Engineer: What is the target?

Analyst: It is a four-helix bundle copper-binding protein from an unclassified Bdellovibrio, possibly one domain of a larger protein.

Engineer: And the site?

Analyst: It is a mostly helical surface, with a hydrophobic stretch bordered by charged side chains. Every structure and change in binding here is a model's prediction, with no experiment behind it.

Engineer: The target sequence is: MIPNPSQDSDTAKAIKACFSCSRTCLETLQYCLHQKVSKFTGKQLAILQFCADSCQTSAGMMMADISIHHQSCELTFELCTRCAEECERYQDDTVMSRCADECRRCADICRAMAGMTVQISGNGGREATKPARP

The starting design, a 63-residue minibinder with two helices at the interface, is: VLEQMLKEFLEEIREALEKFDEFEVKEKSGKASDEDVEYIEQIIEDIYEKFKEIREQFKKEVQ

The predicted pose of the binder on its target:
Amino acid sequence: MIPNPSQDSDTAKAIKACFSCSRTCLETLQYCLHQKVSKFTGKQLAILQFCADSCQTSAGMMMADISIHHQSCELTFELCTRCAEECERYQDDTVMSRCADECRRCADICRAMAGMTVQISGNGGREATKPARP
Amino acid sequence: VLEQMLKEFLEEIREALEKFDEFEVKEKSGKASDEDVEYIEQIIEDIYEKFKEIREQFKKEVQ
Repeated sequence: MIPNPSQDSDTAKAIKACFSCSRTCLETLQYCLHQKVSKFTGKQLAILQFCADSCQTSAGMMMADISIHHQSCELTFELCTRCAEECERYQDDTVMSRCADECRRCADICRAMAGMTVQISGNGGREATKPARP
Repeated sequence: VLEQMLKEFLEEIREALEKFDEFEVKEKSGKASDEDVEYIEQIIEDIYEKFKEIREQFKKEVQ
């Protein structure tokens, strides 16, 4: 195994997750387009595409070793989280459930790559709701 | 340039998601107008265009 100084194992894992998530989102979009026209809203279709585009952007920036991938990964976290929420509305649809799981995993990885920390030892609260007074 | 574009885009995405949530509330209450639909569609188009702009700037910076 030859070390790659521009990609460590955490970054390589994130790149793989982003490509996998992007592919899953695009496959899910194609699936939705083959369903009854009224089953999925235009917003939901757009969010799938936004998530796929964001995943590709973040993967590309990490592969190019551009120091700004923190910003793109934060964007991807937001879009993957929203995409998962939209897919989770269709609990009995295994295609949508699989997409949601993939998006949740990708979102967690992107949160870590963005340097976003949400936890103080095992809490489940929102980070923005934690009171901090100097 | 690309860093600033991404920072601005993140805020645009957060605003768009809030607008999507507001639109859904109007839609469920029967208050969504044709103007509301056009506004949401415009937001979606603006986001597609921003992704294109970011891809083009990224290509410039890696060449």

Mutations are always in the binder, and each variant is compared with the reference, the best design so far. What does L17F+Y48D+F58H do? Leu17 rests on the target's Arg82, Tyr48 on Gln49 and Phe50, and Phe58 on Gly60, Met61, Ala64 and Ile66.

Analyst: Computed binding is about the same, so the reference stays. Phe17 adds the target's Leu79, but Asp48 puts a negative charge near the target's Asp53, and His58 keeps only Met61. Gains and losses may cancel.

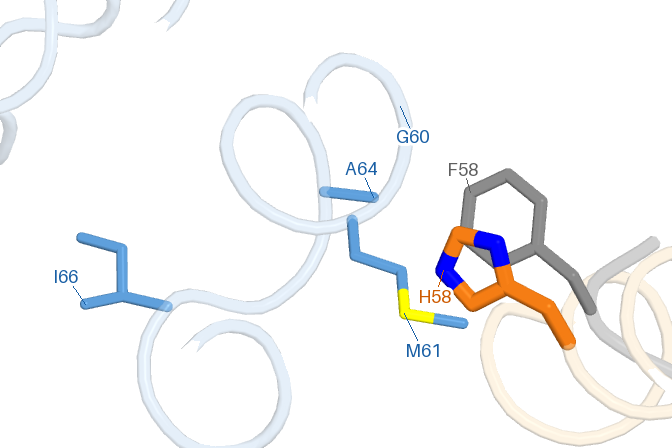
F58H beside the target's Gly60, Met61, Ala64 and Ile66, with the old side chain gray, the new one orange and target residues blue. Each close-up shows one of several predicted models, with close polar atoms joined by dashes; some don't hold up in repeat predictions, and the text doesn't count them.

Engineer: How about L10Y+I13Y+F20W? Leu10 touches the target's Glu74 and Leu75, Ile13 its Leu75 and Leu79, and Phe20 its Lys43, Ile47 and Phe50.

Analyst: This variant is predicted to bind far worse, and has no reliable placement on the target. All three side chains grow, which may overcrowd the interface.

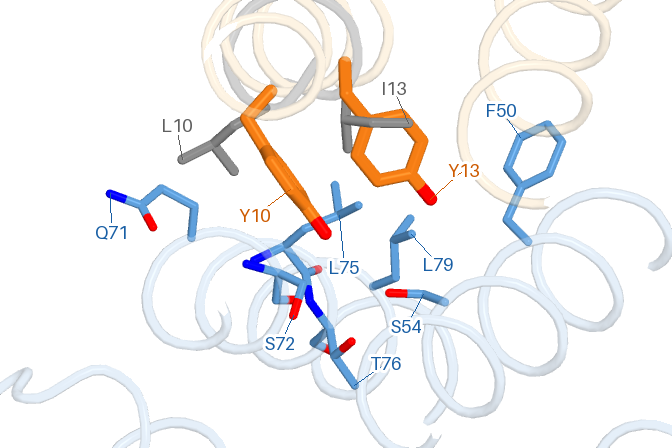
L10Y and I13Y laid onto the reference pose, near the target's Phe50, Leu75 and Leu79.

Engineer: In L2F+L10E+F58M, Leu10 and Phe58 change along with Leu2, which lies against the target's Met61 and Ile68. What happens?

Analyst: Computed binding goes down sharply, and the binder's position becomes uncertain. Glu10 would bring a negative charge up to the target's Glu74, a plausible cause, though the other mutations could contribute.

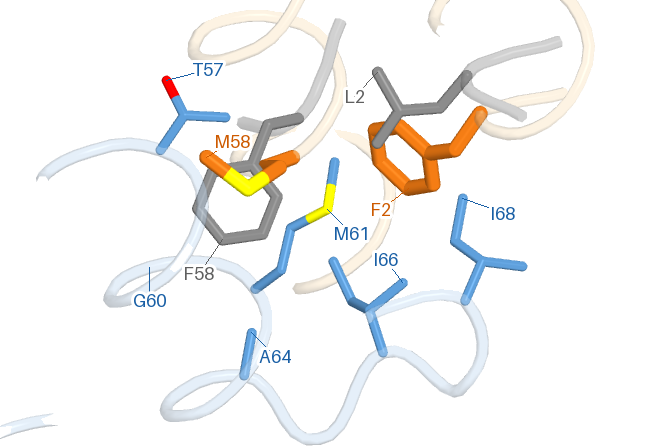
F58M and L2F with the target's Met61, Ala64, Ile66 and Ile68.

Engineer: And L6R+F9W+D21L? Leu6 sits among the target's Met61, Ile68, Gln71 and Ser72, Phe9 touches its Leu75, and Asp21 forms a salt bridge with its Arg82.

Analyst: It is predicted to bind much worse, with no trustworthy pose. Arg6 would put a charge in a largely nonpolar spot, Trp9 needs more room, and Leu21 cannot make a salt bridge. Any of these could be responsible.

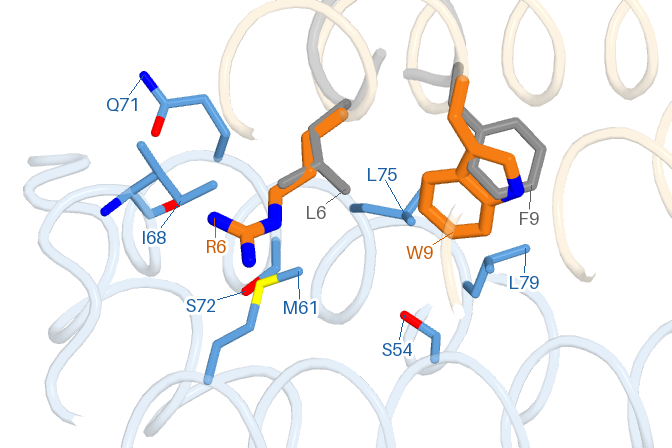
L6R and F9W laid onto the reference pose, near the target's Met61, Ile68 and Leu75.

Engineer: F20R+F58Y changes the rings that meet the target's Ile47 and Met61, respectively. How does it fare?

Analyst: Computed binding goes a long way down, and no clear pose emerges. Arg20 might be repelled by the target's Lys43, and the hydroxyl of Tyr58 may suit its nonpolar surroundings poorly.

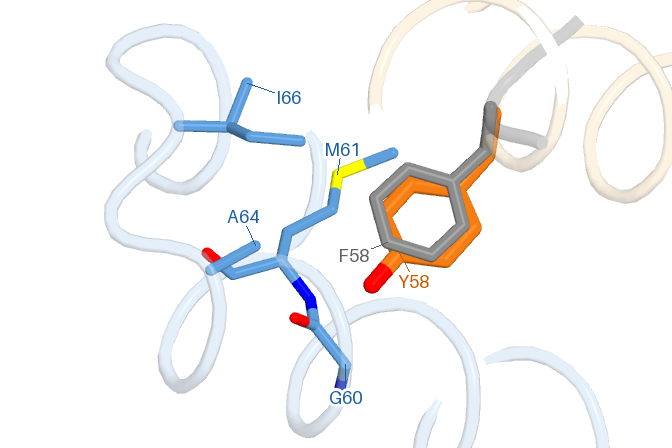
F58Y with the target's Gly60, Met61, Ala64 and Ile66.

Engineer: What about E11A+L17F? Glu11 has no lasting contact with the target, while Leu17 leans on its Arg82.

Analyst: Computed binding goes up, and this becomes the reference. Phe17 keeps the target's Arg82 and also reaches Ile47 and Leu79, so the larger ring probably fills space that leucine leaves open. Ala11 stays out of contact but could help by favoring the helix, so the credit cannot be divided.

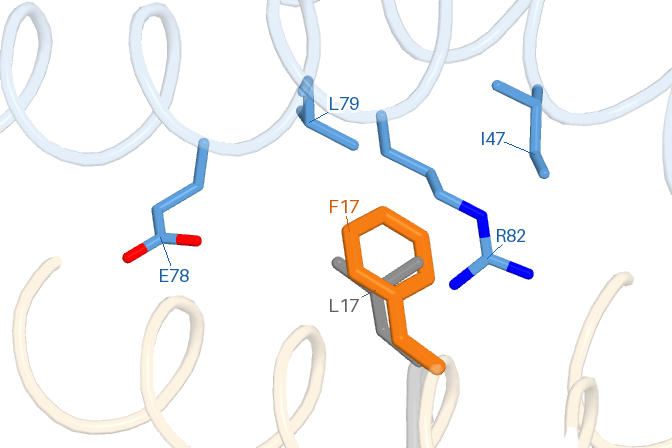
L17F among the target's Ile47, Glu78, Leu79 and Arg82.

Engineer: On that reference, E3Q+F17I+E27Y replaces the new Phe17, along with Glu3, which hydrogen-bonds to the target's Gln71, and Glu27, which has no steady partner. What is the prediction?

Analyst: The variant is predicted to bind far worse. Ile17 retains only the target's Arg82, Gln3 lets go of Gln71, and Tyr27 finds no partner. The binder's Leu10 also loses the target's Glu78. Thinner packing along the first helix is a likely explanation.

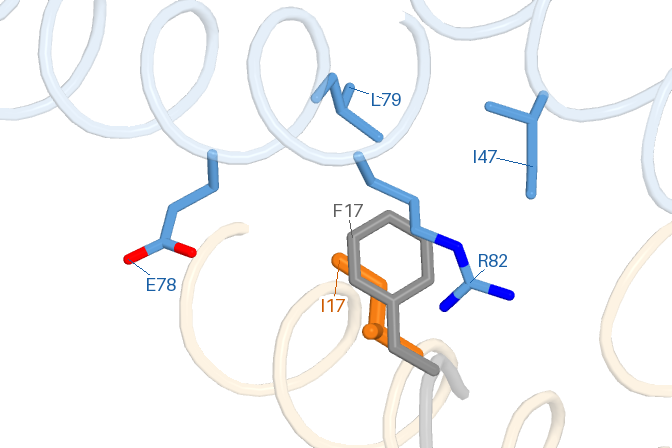
F17I among the target's Ile47, Glu78, Leu79 and Arg82.

Engineer: R14I+F17A+E27V changes Phe17 and Glu27 again, plus Arg14, which forms salt bridges with the target's Glu74 and Glu78. Where does that lead?

Analyst: Computed binding goes down steeply, leaving the pose unresolved. Isoleucine cannot pair with those acids, and alanine is presumably too short to span the target's Ile47 and Leu79.

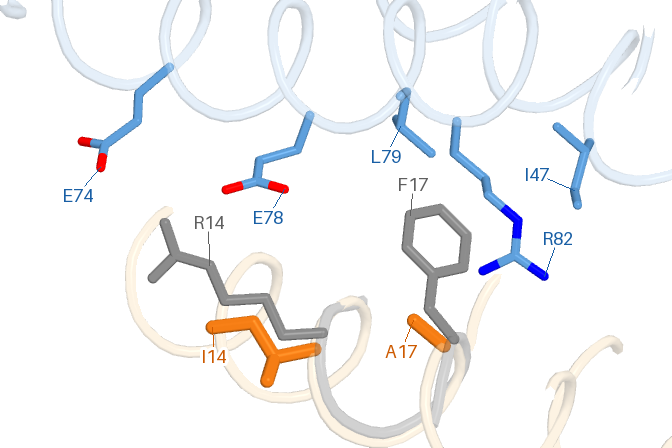
F17A and R14I laid onto the reference pose, with the target's Ile47, Glu74, Glu78, Leu79 and Arg82.

Engineer: What does F9L+E12T+F23Q give? Phe9 touches the target's Leu75, while Glu12 and Phe23 make no steady contact in the reference.

Analyst: It is predicted to bind better and takes over as the reference. Leu9 keeps the target's Leu75, Thr12 stays clear, and Gln23 just grazes Lys43. Elsewhere, the binder's Glu27 replaces Glu24 as the salt-bridge partner of the target's Lys43, its Ile40 meets that lysine too, and its Phe51 reaches the target's Leu75. The helices may be settling more snugly, but no single mutation can be credited.

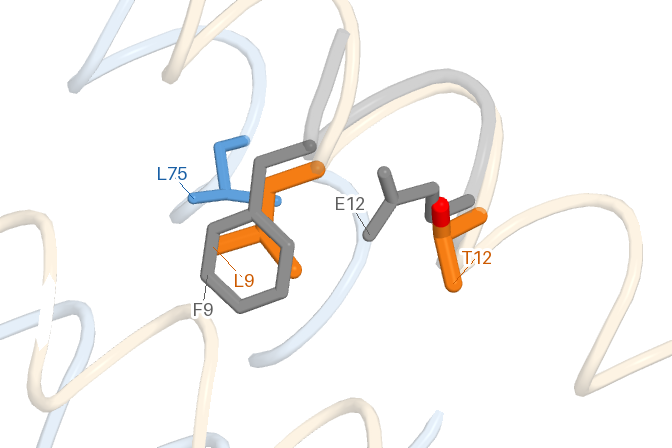
F9L and E12T, shown with the target's Leu75.

Engineer: How does E3L+I13G compare? Glu3 now touches the target's Ile68 and hydrogen-bonds to Gln71, and Ile13 covers its Leu75 and Leu79.

Analyst: Computed binding goes down by a wide margin. Leu3 still touches both target residues but cannot make the hydrogen bond, and Gly13 loses its contacts. Glycine probably leaves a cavity and may also loosen the helix.

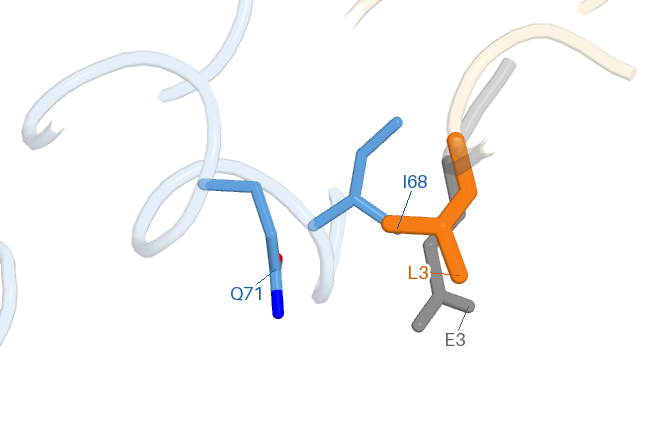
E3L beside the target's Ile68 and Gln71.

Engineer: And E3R+Q23H+F58H? Besides Glu3, it changes Gln23, which brushes the target's Lys43, and Phe58, which covers the patch from Gly60 to Ile66.

Analyst: Computed binding is essentially unchanged, and the reference stands. Arg3 stays against the target's Ile68 and Gln71 without the hydrogen bond, and His58 keeps only Gly60 and Met61. The binder's His23 and the backbone of its Phe20 gain hydrogen bonds to the target's Lys43, which may offset those losses.

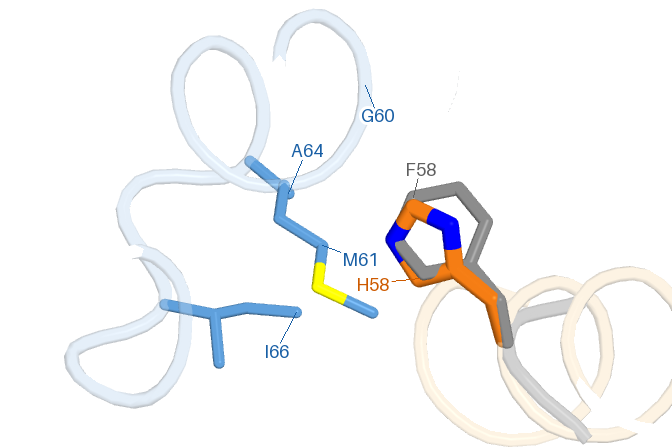
F58H with the target's Gly60, Met61, Ala64 and Ile66.

Engineer: I13V+Y48H+F58H puts smaller side chains at Ile13, on the target's Leu75 and Leu79, at Tyr48, on its Gln49 and Phe50, and at Phe58. What follows?

Analyst: This one is predicted to bind worse. Val13 and His48 keep the same partners, and His58 loses only the target's Ala64, so the contacts explain little. His58 also appears in variants that hold level, which suggests looser packing at binder position 13 or 48.

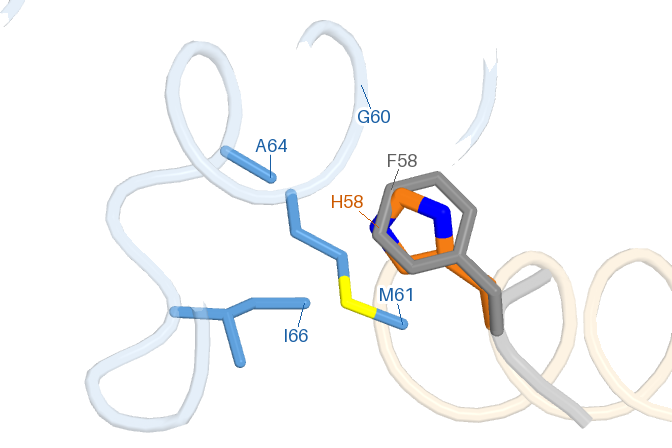
F58H against the target's Gly60, Met61, Ala64 and Ile66.

Engineer: What about E3K+F20Y? Glu3 has its hydrogen bond to the target's Gln71, and Phe20 lies on its Lys43 and Ile47.

Analyst: Computed binding goes down heavily. Lys3 keeps the packing but not the hydrogen bond, and Tyr20 trades the target's Ile47 for Gly42. The binder's Phe17 leaves the target's Leu79 for Lys43 and Phe50. Salt bridges from the binder's Arg14 to Glu74 and Glu27 to Lys43 break, though its Asp21 picks up Lys43. Since Arg3 is tolerated in another variant, I suspect the added hydroxyl shifts the helix.

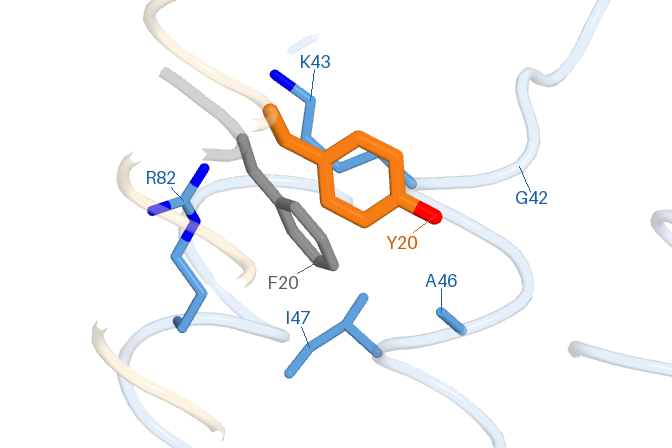
F20Y with the target's Gly42, Lys43, Ala46, Ile47 and Arg82.

Engineer: In L10Y+F51L, Leu10 starts against the target's Glu74, Leu75 and Glu78, and Phe51 against its Phe50, Asp53, Ser54 and Leu75. How does that turn out?

Analyst: It is predicted to bind much worse. Tyr10 keeps its neighbors and adds a hydrogen bond to the target's Glu78, but the binder's Arg14 loses Glu74. Leu51 no longer reaches the target's Ser54 or Leu75. The new bond apparently cannot repay the lost packing and salt bridge.

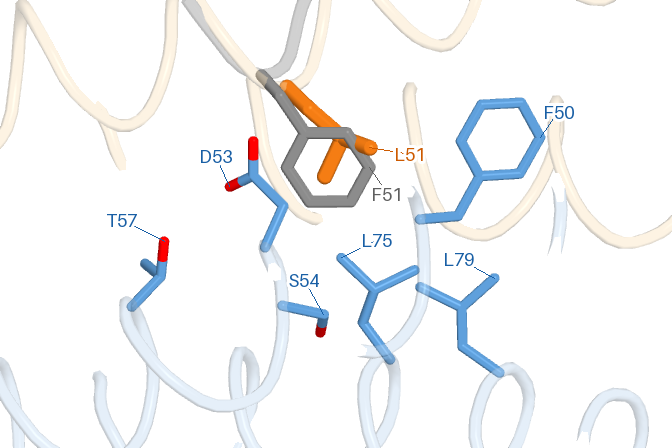
F51L with the target's Phe50, Asp53, Ser54 and Leu75.

Engineer: What does F17E+E27Y do? Phe17 spans the target's Ile47, Leu79 and Arg82, and Glu27 pairs with its Lys43.

Analyst: Computed binding goes far down, without a dependable pose. Glu17 might pair with the target's Arg82, but it would bring charge against Ile47 and Leu79, and Tyr27 gives up a salt bridge.

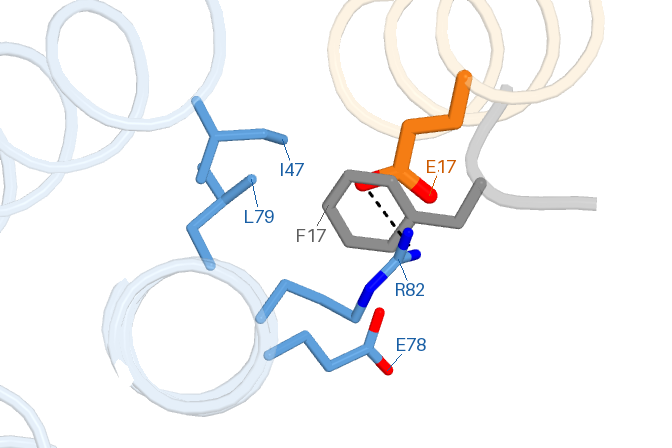
F17E among the target's Ile47, Glu78, Leu79 and Arg82.

Engineer: And E27V+R55K? Glu27 is paired with the target's Lys43, and Arg55 with its Asp53.

Analyst: The variant is predicted to bind worse. Lys55 preserves its salt bridge, while Val27 makes no steady contact. The binder's Glu24 picks up the target's Lys43, but its Ile40 loses that residue and its Phe17 loses Ile47. Glu27 may help seat this end of the interface, though its effect is not isolated.

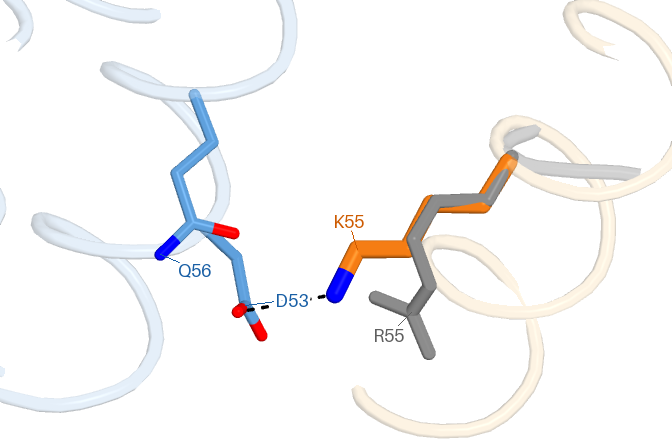
R55K beside the target's Asp53 and Gln56.

Engineer: Which design is best overall?

Analyst: The one carrying F9L+E11A+E12T+L17F+F23Q. It is predicted to bind far better than the start, with a confidently modelled interface. Its sequence is: VLEQMLKELLATIREAFEKFDEQEVKEKSGKASDEDVEYIEQIIEDIYEKFKEIREQFKKEVQ

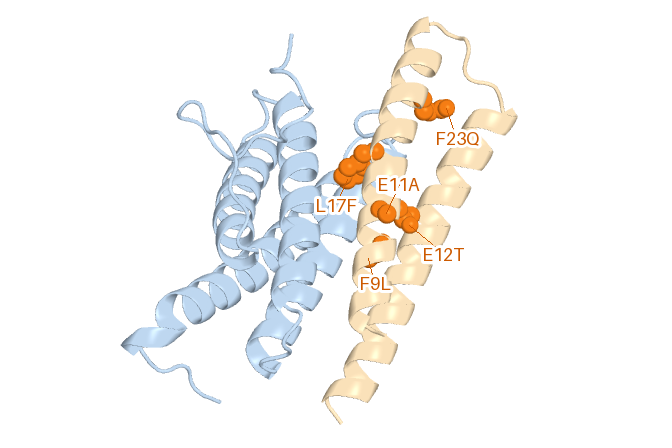
The final complex, with the target pale blue, the binder pale orange and side chains that differ from the start as orange spheres.

Engineer: So what does this target want from a binder?

Analyst: The predictions favor a closely fitted hydrophobic core. On the binder's first helix, Leu2 and Leu6 cover the target's Met61 and Ile68, while Leu9, Leu10 and Ile13 gather around its Leu75. Phenylalanines at binder positions 17 and 20 meet the target's Ile47, with Phe17 also reaching Leu79. On the second helix, Ile44, Ile47, Tyr48 and Phe51 surround the target's Phe50. The binder's Phe58 covers the target's Met61, though histidine can be tolerated there.

Around that core they favor complementary charges: the binder's Arg14 with the target's Glu74 and Glu78, Asp21 with Arg82, Glu24 with Arg89, Glu27 with Lys43, and Arg55 with Asp53.

Most mutations come in groups, so the cautions are inferences. The predictions argue against shrinking binder positions 13, 17 or 51, putting bulkier rings at 10, 13 or 20, placing charges in the core, or giving up the salt bridges around it.